Substitutions in a minibinder against Adeh_2184

The target is the probable transcriptional regulatory protein Adeh_2184 from Anaeromyxobacter dehalogenans.

Target sequence: MGRIFETRKATMFARWNKMAKAFTRISKDIAIAVKGGGPNPDNNPALRRVLQNARHLNMPKDKVEAAIKRASGQDQQAYEVVVYEGYAPHGVAVMVETATDNVVRTVANVRMHFKNNGGNMGNTGSVAFQFRRMGVFRLAPEGIDQDALELDLIDHGLEEMGESTGEKGEKVLVIRCAFESFGQLQAALEQRKLNVLSSESEYVAQTPVQLPEEQAREVLELVDALEQDEDVQHVFHNLA

Starting binder sequence: RERFKEMLRSYSEEELEAMYELWLEYMSENGGESFDTMDDFFEELEEYFESEEFQEKLEEYLR

A model of the two together, with the target as the first chain:
């Protein structure tokens, strides 16, 4: 009872922490998008992508609207996007995308996370060649003729299409393009009124690394530590 | 975060499930503010769970 109960409490805290991180990430993404293209989604494709992601995460509409309003204010913070690179245990490559108002703090903290969790932070370019920056869209697959859609979207930047599994075990259609085609493919999907659940740029691993469960757990401890850092937006790695 | 984590230790498992549901309800009813940092999120969370409103709703939920 006591040990199982303590495990349940840790799981409950993790739920709130995960929600806090997701909403804070969305709020930061809104601020970046509004600074780059203004607060009107009709004129701002990046903001439309962030709003789509917010809806998928069920972020309350009033909180989203408040974030847009705050980002439009005169005292908005400027965030810099900085990507760090390194290795986790067992040779797994890691890319760390950050959004920060204090690069000195961020680099120190990211280096500490690598060191404390069995990894090593590297120089810019040290692992980037193992990844490709891509636009990644996740769609609800219901009612889609996938073969027909694939042929249709090739002229709009589509490079890859395949099925994957969402967080609840549901089927998700994953569509990828080169990062340079992100806006083009977004527009094509919007014109076709497809049910897009999320759209993000990602560093996609070219050759995944397979590890035994115990070794994979060590890698994931580093990934989790990085993801808990408030300056870190996304962590990408080549663990399968 | 550490303060919130310690606060959770004082509640039973049934109470913790209720707190999560009541928080989601509170969030849907209270708009107008963004969460720019995780500290902002947890500050609002802690203020809510320390409020008389929450205590009354928790008692009703568990009846």
């Amino acid at each position: 009872m006591g040990r199982i109960f303590e495990t349940r409490k840790a799981t409950m805290f993790a739920r709130w922490n995960k929600m806090a991180k997701a909403f804070t990430r969305i709020s930061k993404d809104i601020a970046i998008a509004v600074k780059g293209g203004g607060p009107n989604p009709d004129n701002n494709p990046a903001l439309r992508r962030v709003l789509q992601n917010a809806r998928h995460l069920n972020m309350p509409k009033d909180k989203v609207e408040a974030a847009i309003k705050r980002a439009s204010g005169q005292d908005q913070q400027a965030y810099e996007v900085v990507v760090y690179e390194g290795y986790a245990p067992h040779g797994v490559a890691v890319m760390v995308e950050t959004a920060t108002d204090n690069v000195v703090r961020t680099v120190a903290n990211v280096r500490m996370h690598f060191k404390n969790n069995g990894g090593n932070m590297g120089n810019t370019g040290s692992v980037a060649f193992q990844f490709r920056r891509m636009g990644v869209f996740r769609l609800a697959p219901e009612g889609i003729d996938q073969d027909a859609l694939e042929l249709d979207l090739i002229d709009h930047g589509l490079e890859e299409m395949g099925e994957s599994t969402g967080e609840k075990g549901e089927k998700v259609l994953v569509i990828r393009c080169a990062f340079e085609s992100f806006g083009q493919l977004q527009a094509a999907l919007e014109q076709r009124k497809l049910n897009v659940l999320s759209s993000e740029s990602e560093y996609v691993a070219q050759t995944p690394v397979q590890l035994p469960e115990e070794q994979a757990r060590e890698v994931l401890e580093l990934v989790d530590a990085l993801e808990q850092d408030e300056d870190v937006q996304h962590v990408f790695h080549n663990l399968a | 975060r550490e303060r919130f984590k310690e606060m959770l230790r004082s509640y039973s498992e049934e109470e913790l499930e209720a707190m999560y549901e009541l928080w989601l309800e509170y969030m849907s009813e209270n708009g107008g503010e963004s969460f720019d940092t995780m500290d902002d999120f947890f500050e609002e969370l802690e203020e809510y769970f320390e409020s008389e409103e929450f205590q009354e709703k928790l008692e009703e939920y568990l009846r």

All structures and outcomes here are computed predictions, not measurements, and real binding may differ.

1. What happens when the binder takes Tyr20→Gln and Phe41→Ser? The candidate scores far below the starting design, which remains the reference, the best design so far. In the reference, Tyr20 in helix 2 lies against target Met12, Arg15, Trp16 and Met19, while Phe41 in helix 3 meets target Met19, Ala20 and Phe23. With smaller polar side chains at both positions, the binder cannot be placed reliably, probably because this largely hydrophobic surface needs nonpolar cover.

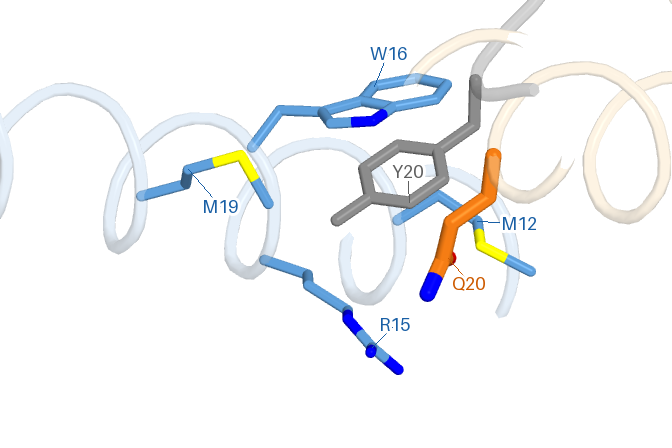
Tyr20→Gln, with the old side chain in gray, the new one in orange, and target Met12, Arg15, Trp16 and Met19 in blue. Throughout, dashed lines are the polar contacts of just the one model drawn; the text counts only contacts that most of the models share.

2. How do Met19→Ile and Phe35→Asn fare? The calculation disfavors them, and they are dropped. Binder residue 19 only grazes target Trp16 in either form. In the loop after helix 2, Asn35 keeps the backbone hydrogen bond to target Ser27 and the contact with target Lys63, but no longer reaches target Phe23. Losing that aromatic contact is a plausible cost, though neither substitution is tested alone.

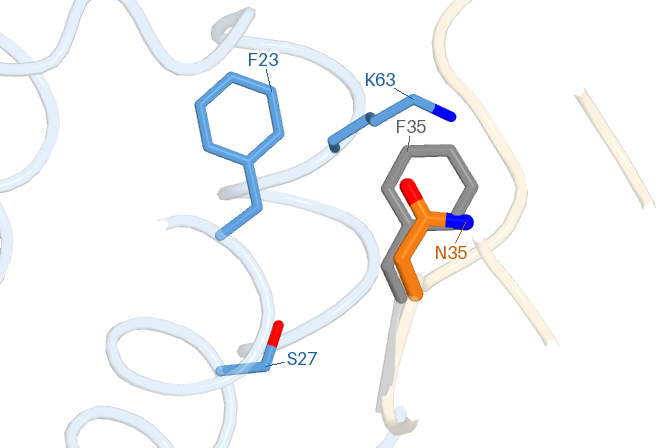
Phe35→Asn beside target Phe23, Ser27 and Lys63.

3. What about Lys5→Phe with Phe35→Gln? This pair is inferior by the score and is not kept. Binder residue 5 still touches target Phe13, and Gln35 retains target Phe23, Ser27 and Lys63 as partners. Nearby, binder Glu33 loses its backbone hydrogen bond to target Lys63. Together with the asparagine result, this suggests that reaching Phe23 is not enough and that an amide is a poor stand-in for the ring.

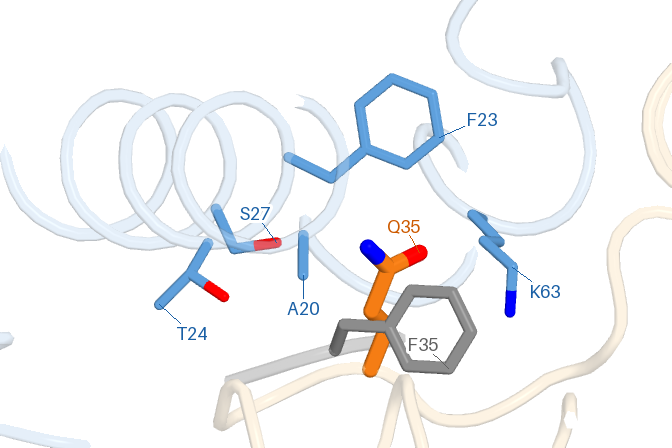
Phe35→Gln among target Ala20, Phe23, Thr24, Ser27 and Lys63.

4. What does Gly31→Asn do? It is expected to hurt greatly, so glycine stays. This loop residue only brushes target Asp62, which does not explain why the candidate has no dependable binding mode. The loop may need a backbone shape that glycine adopts most easily.

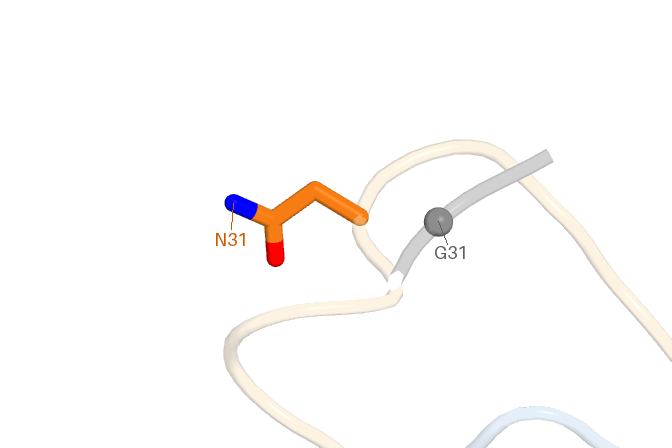
Gly31→Asn, with the old binder overlaid on the new pose.

5. How does the binder respond to Phe41→Val and Phe42→Ile? It scores far below the reference, which stands. The two rings in helix 3 together cover target Phe13, Trp16, Met19, Ala20 and Phe23, and without them the binder's placement is uncertain. Hydrophobicity alone seems insufficient: these β-branched replacements have less reach and also suit a helix less well.

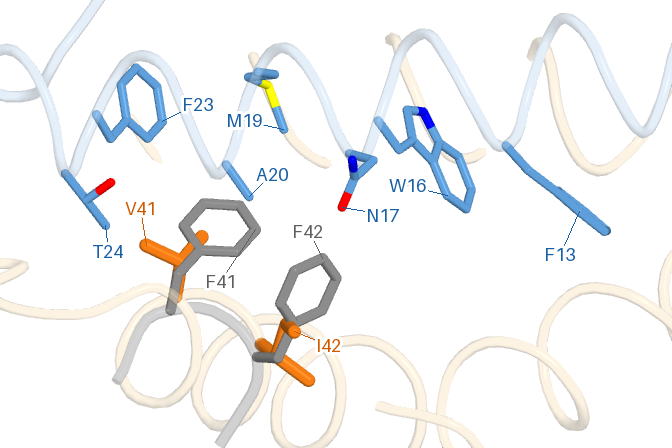
Phe41→Val and Phe42→Ile facing target Phe13, Trp16, Met19, Ala20 and Phe23.

6. What comes of Arg1→Ser and Tyr11→Glu? The score is essentially unchanged, and so is the reference. Both original residues sit at the fringe of the interface. Glu11 gains contact with target Ile4 and a backbone hydrogen bond to target Arg8, while binder Lys5 and Leu8 lose hold of target Phe13. The gains and losses may cancel.

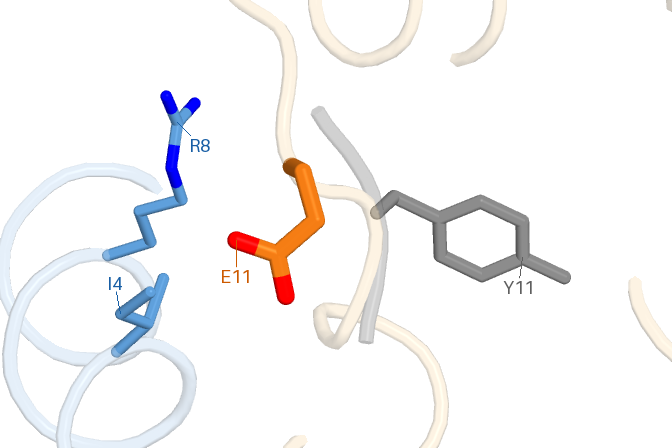
Tyr11→Glu near target Ile4 and Arg8, with the old binder overlaid on the new pose.

7. Where do Glu13→Tyr and Phe42→Met lead? They are strongly disfavored by the calculation and set aside. In the reference, Glu13 forms a salt bridge with target Arg8, and Phe42 rests against target Phe13, Trp16 and Ala20. The candidate yields no trustworthy complex, which could reflect the lost charge, the lost ring or both.

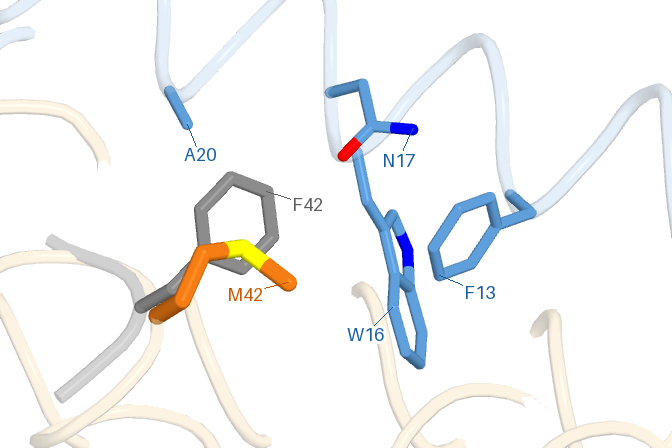
Phe42→Met with target Phe13, Trp16, Asn17 and Ala20.

8. What is the effect of Ser34→Ala? It scores above the reference and is carried forward. This loop residue sits against target Ala66 and Ala67 both before and after, so no new contact explains the gain. A methyl group may simply suit that small nonpolar patch better than a hydroxyl does.

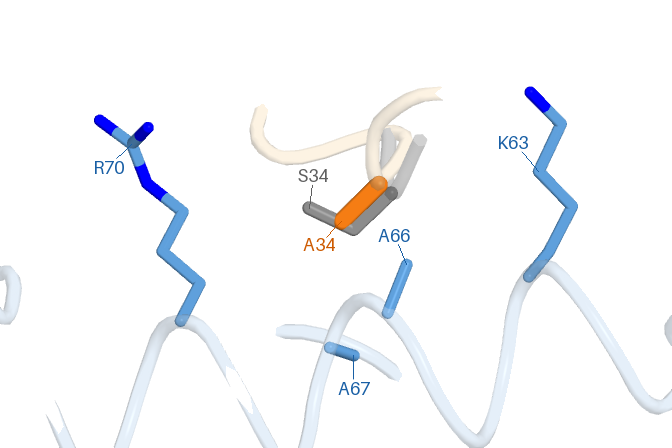
Ser34→Ala beside target Lys63, Ala66, Ala67 and Arg70.

9. How do Phe4→Val and Glu17→Met compare with the reference? They come out about level and are not adopted. Val4 gives up most of the ring's contact with target Phe13 and Trp16, while Met17 trades a salt bridge with target Arg15 for contact with target Met12. Binder Leu8 and Met19 now reach target Trp16, perhaps compensating.

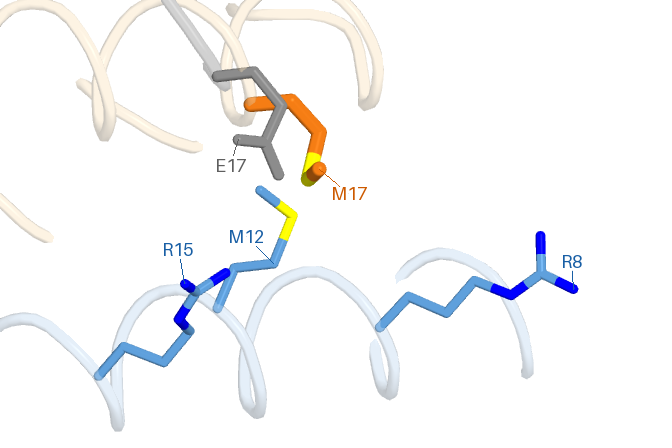
Glu17→Met near target Arg8, Met12 and Arg15.

10. What does Met38→Asn bring? It is expected to hurt, and the reference stays as it is. Met38 in helix 3 lies against target Ala20, Lys21, Thr24 and Glu230. The shorter asparagine hydrogen-bonds to Thr24 but gives up close packing with it and with Lys21. In this setting, the polar contact apparently does not repay the lost packing.

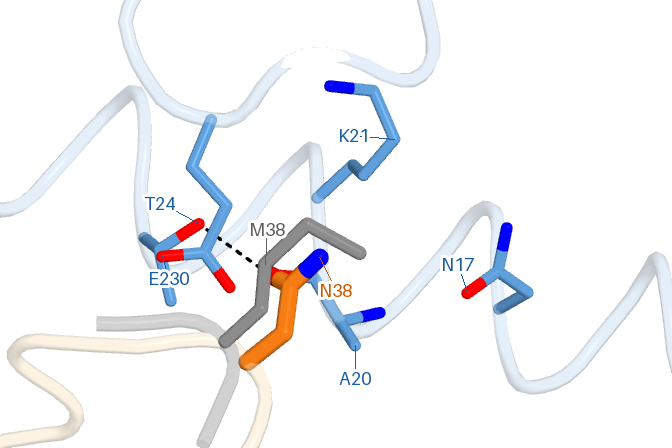
Met38→Asn among target Asn17, Ala20, Lys21, Thr24 and Glu230.

11. What if Leu8→Met accompanies Met38→Asn? The pair is favored by the calculation, and both enter the reference. Leu8 in helix 1 touched only target Phe13, whereas Met8 also reaches target Lys9 and Met12 and makes a backbone hydrogen bond to Lys9. Asn38 again hydrogen-bonds to target Thr24. Since Asn38 alone was disfavored, the gain points to Met8, whose longer, flexible chain seems to fit along the target helix.

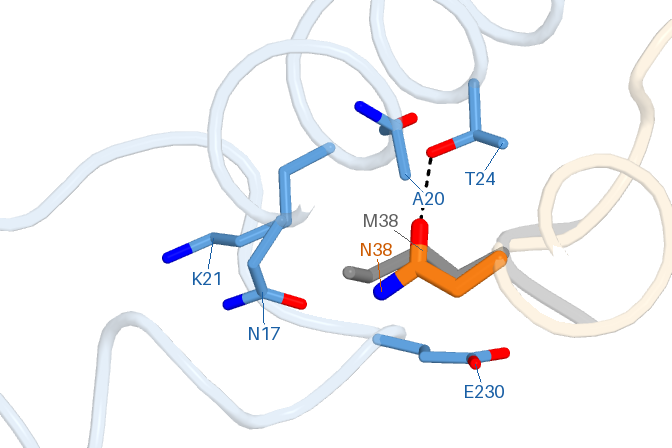
Met38→Asn with target Ala20, Lys21, Thr24 and Glu230.

12. How does Glu17→Trp fare? It is far inferior by the score, so glutamate is retained. Glu17 touches target Met12 and pairs with target Arg15, but with tryptophan the binder finds no well-defined position. Methionine also gave up the salt bridge, in a candidate that scored level, so the bulky ring is a likelier cause than the missing charge.

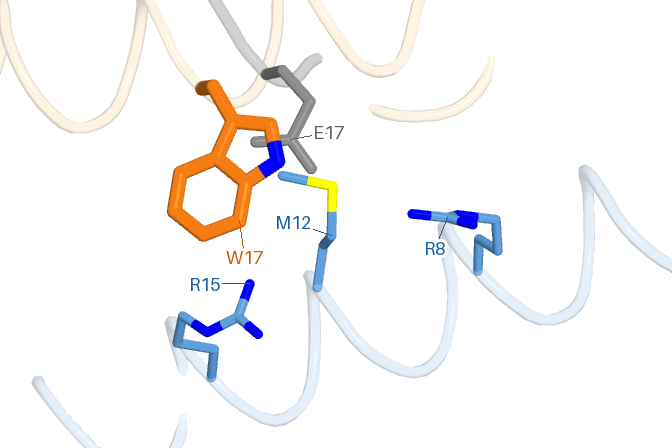
Glu17→Trp beside target Arg8, Met12 and Arg15.

13. What follows from Glu13→Asp? The calculation shows no real preference, and Glu13 stays. Aspartate keeps the salt bridge to target Arg8 and adds one to target Lys9, but also comes close to the negative charge of target Glu6. The added attraction and repulsion may offset each other.

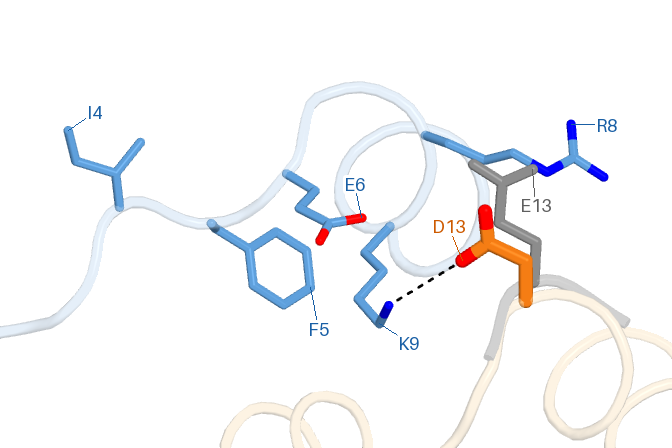
Glu13→Asp near target Phe5, Glu6, Arg8 and Lys9.

14. What do Arg1→Tyr and Phe49→Leu do together? They score far below the reference and are discarded. Tyr1 stays against target Phe13 and Asn17, but Leu49 in helix 3 loses the ring's contact with target Trp16 and finds no lasting partner. Binder Met8 also lets go of target Lys9. Losing the ring beside Trp16 may matter, although the two effects cannot be separated.

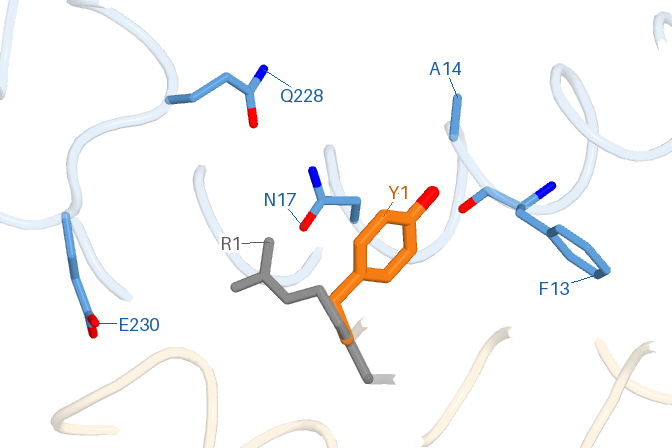
Arg1→Tyr with target Phe13, Ala14, Asn17, Gln228 and Glu230.

15. What about Phe4→Leu with Gly32→Gln? The pair is expected to hurt badly, and the reference holds. Leu4 still meets target Phe13 and Trp16, and residue 32 only skims the target in either form. Binder Met8, Arg9 and Tyr11, however, lose their backbone hydrogen bonds to target Lys9. Since an earlier candidate tolerated valine at position 4, the loss of the loop glycine is the likelier cause, though this is unproven.

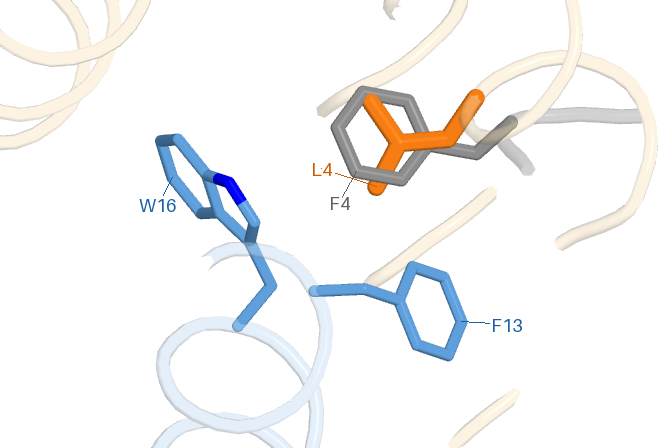
Phe4→Leu facing target Phe13 and Trp16.

16. How does Glu13→Asp combine with Asp36→Leu? The result is roughly a tie, and neither is taken up. Asp13 again pairs with target Arg8 and Lys9. In the loop, Leu36 loses the salt bridge to target Arg70 but still lies against that residue, suggesting that the charge is dispensable here.

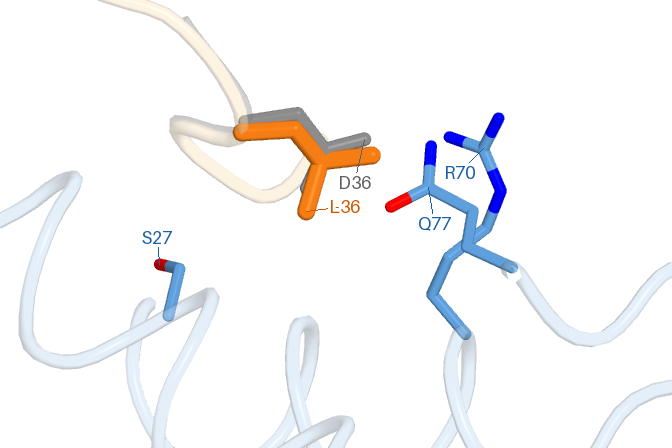
Asp36→Leu near target Ser27, Arg70 and Gln77.

17. What comes of Met27→Trp and Ala34→Ile? They are disfavored by the calculation and left out. Trp27 in helix 2 keeps target Phe23 and Pro60 as neighbors and hydrogen-bonds to the backbone of target Asn58, but loses target Met19. Ile34 leaves target Ala66 and adds target Ser27, Met59, Lys63 and Val64, while binder Glu33 loses its backbone hydrogen bond to Lys63. Despite their new contacts, the larger side chains may disturb how the loop sits.

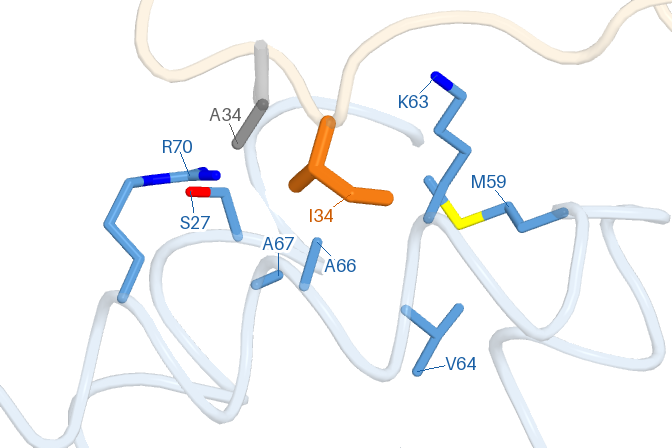
Ala34→Ile among target Ser27, Met59, Lys63, Val64, Ala66 and Ala67.

18. How do Arg1→Lys and Asp36→Leu fare? They are superior by the score, and both join the reference. Like arginine, Lys1 touches target Phe13 and hydrogen-bonds to target Asn17. Leu36 rests on target Arg70 without a salt bridge, and binder Met19 gains contact with target Trp16. The earlier tie involving Leu36 hints that lysine contributes, but neither substitution is tested alone, and the contacts offer little explanation.

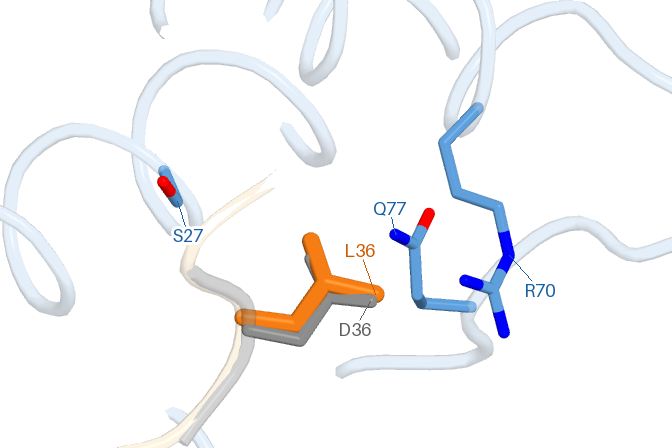
Asp36→Leu beside target Ser27, Arg70 and Gln77.

Candidate 18 is the best design overall. It carries Arg1→Lys, Leu8→Met, Ser34→Ala, Asp36→Leu and Met38→Asn, scores far above the start, and has a confidently predicted interface.

Final binder sequence: KERFKEMMRSYSEEELEAMYELWLEYMSENGGEAFLTNDDFFEELEEYFESEEFQEKLEEYLR

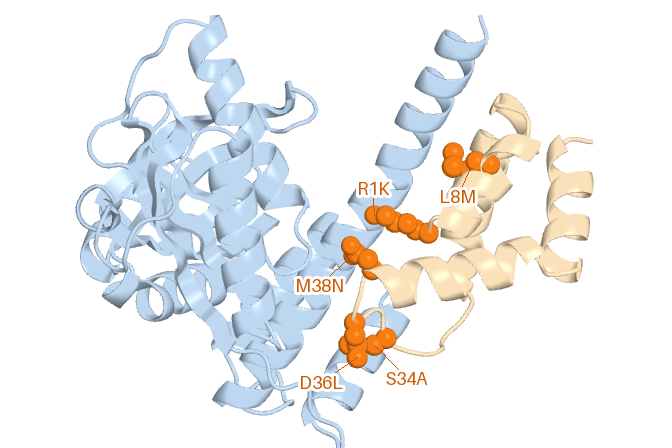
The whole final complex, with the target in pale blue, the binder in pale orange, and side chains that differ from the start as orange spheres.

What does this target want from a binder? The predictions favor broad aromatic cover of target Met12, Phe13, Trp16, Met19, Ala20 and Phe23. Binder Tyr20, Phe35, Phe41, Phe42 and Phe49 appear to carry this interface, although each was replaced only alongside another residue. Around them, the predictions favor a flexible methionine at binder position 8 and a small alanine at 34. Lys1 and Leu36 are favored as a pair, while Asn38 is carried along with Met8 and is disfavored alone. At the edge, either acidic residue at binder position 13 pairs with target Arg8, and binder Glu17 pairs with target Arg15, though that salt bridge seems replaceable.

The predictions argue against swapping the central rings for polar or aliphatic side chains, replacing loop Gly31 and probably Gly32, putting tryptophan at position 17, or enlarging positions 27 and 34 together.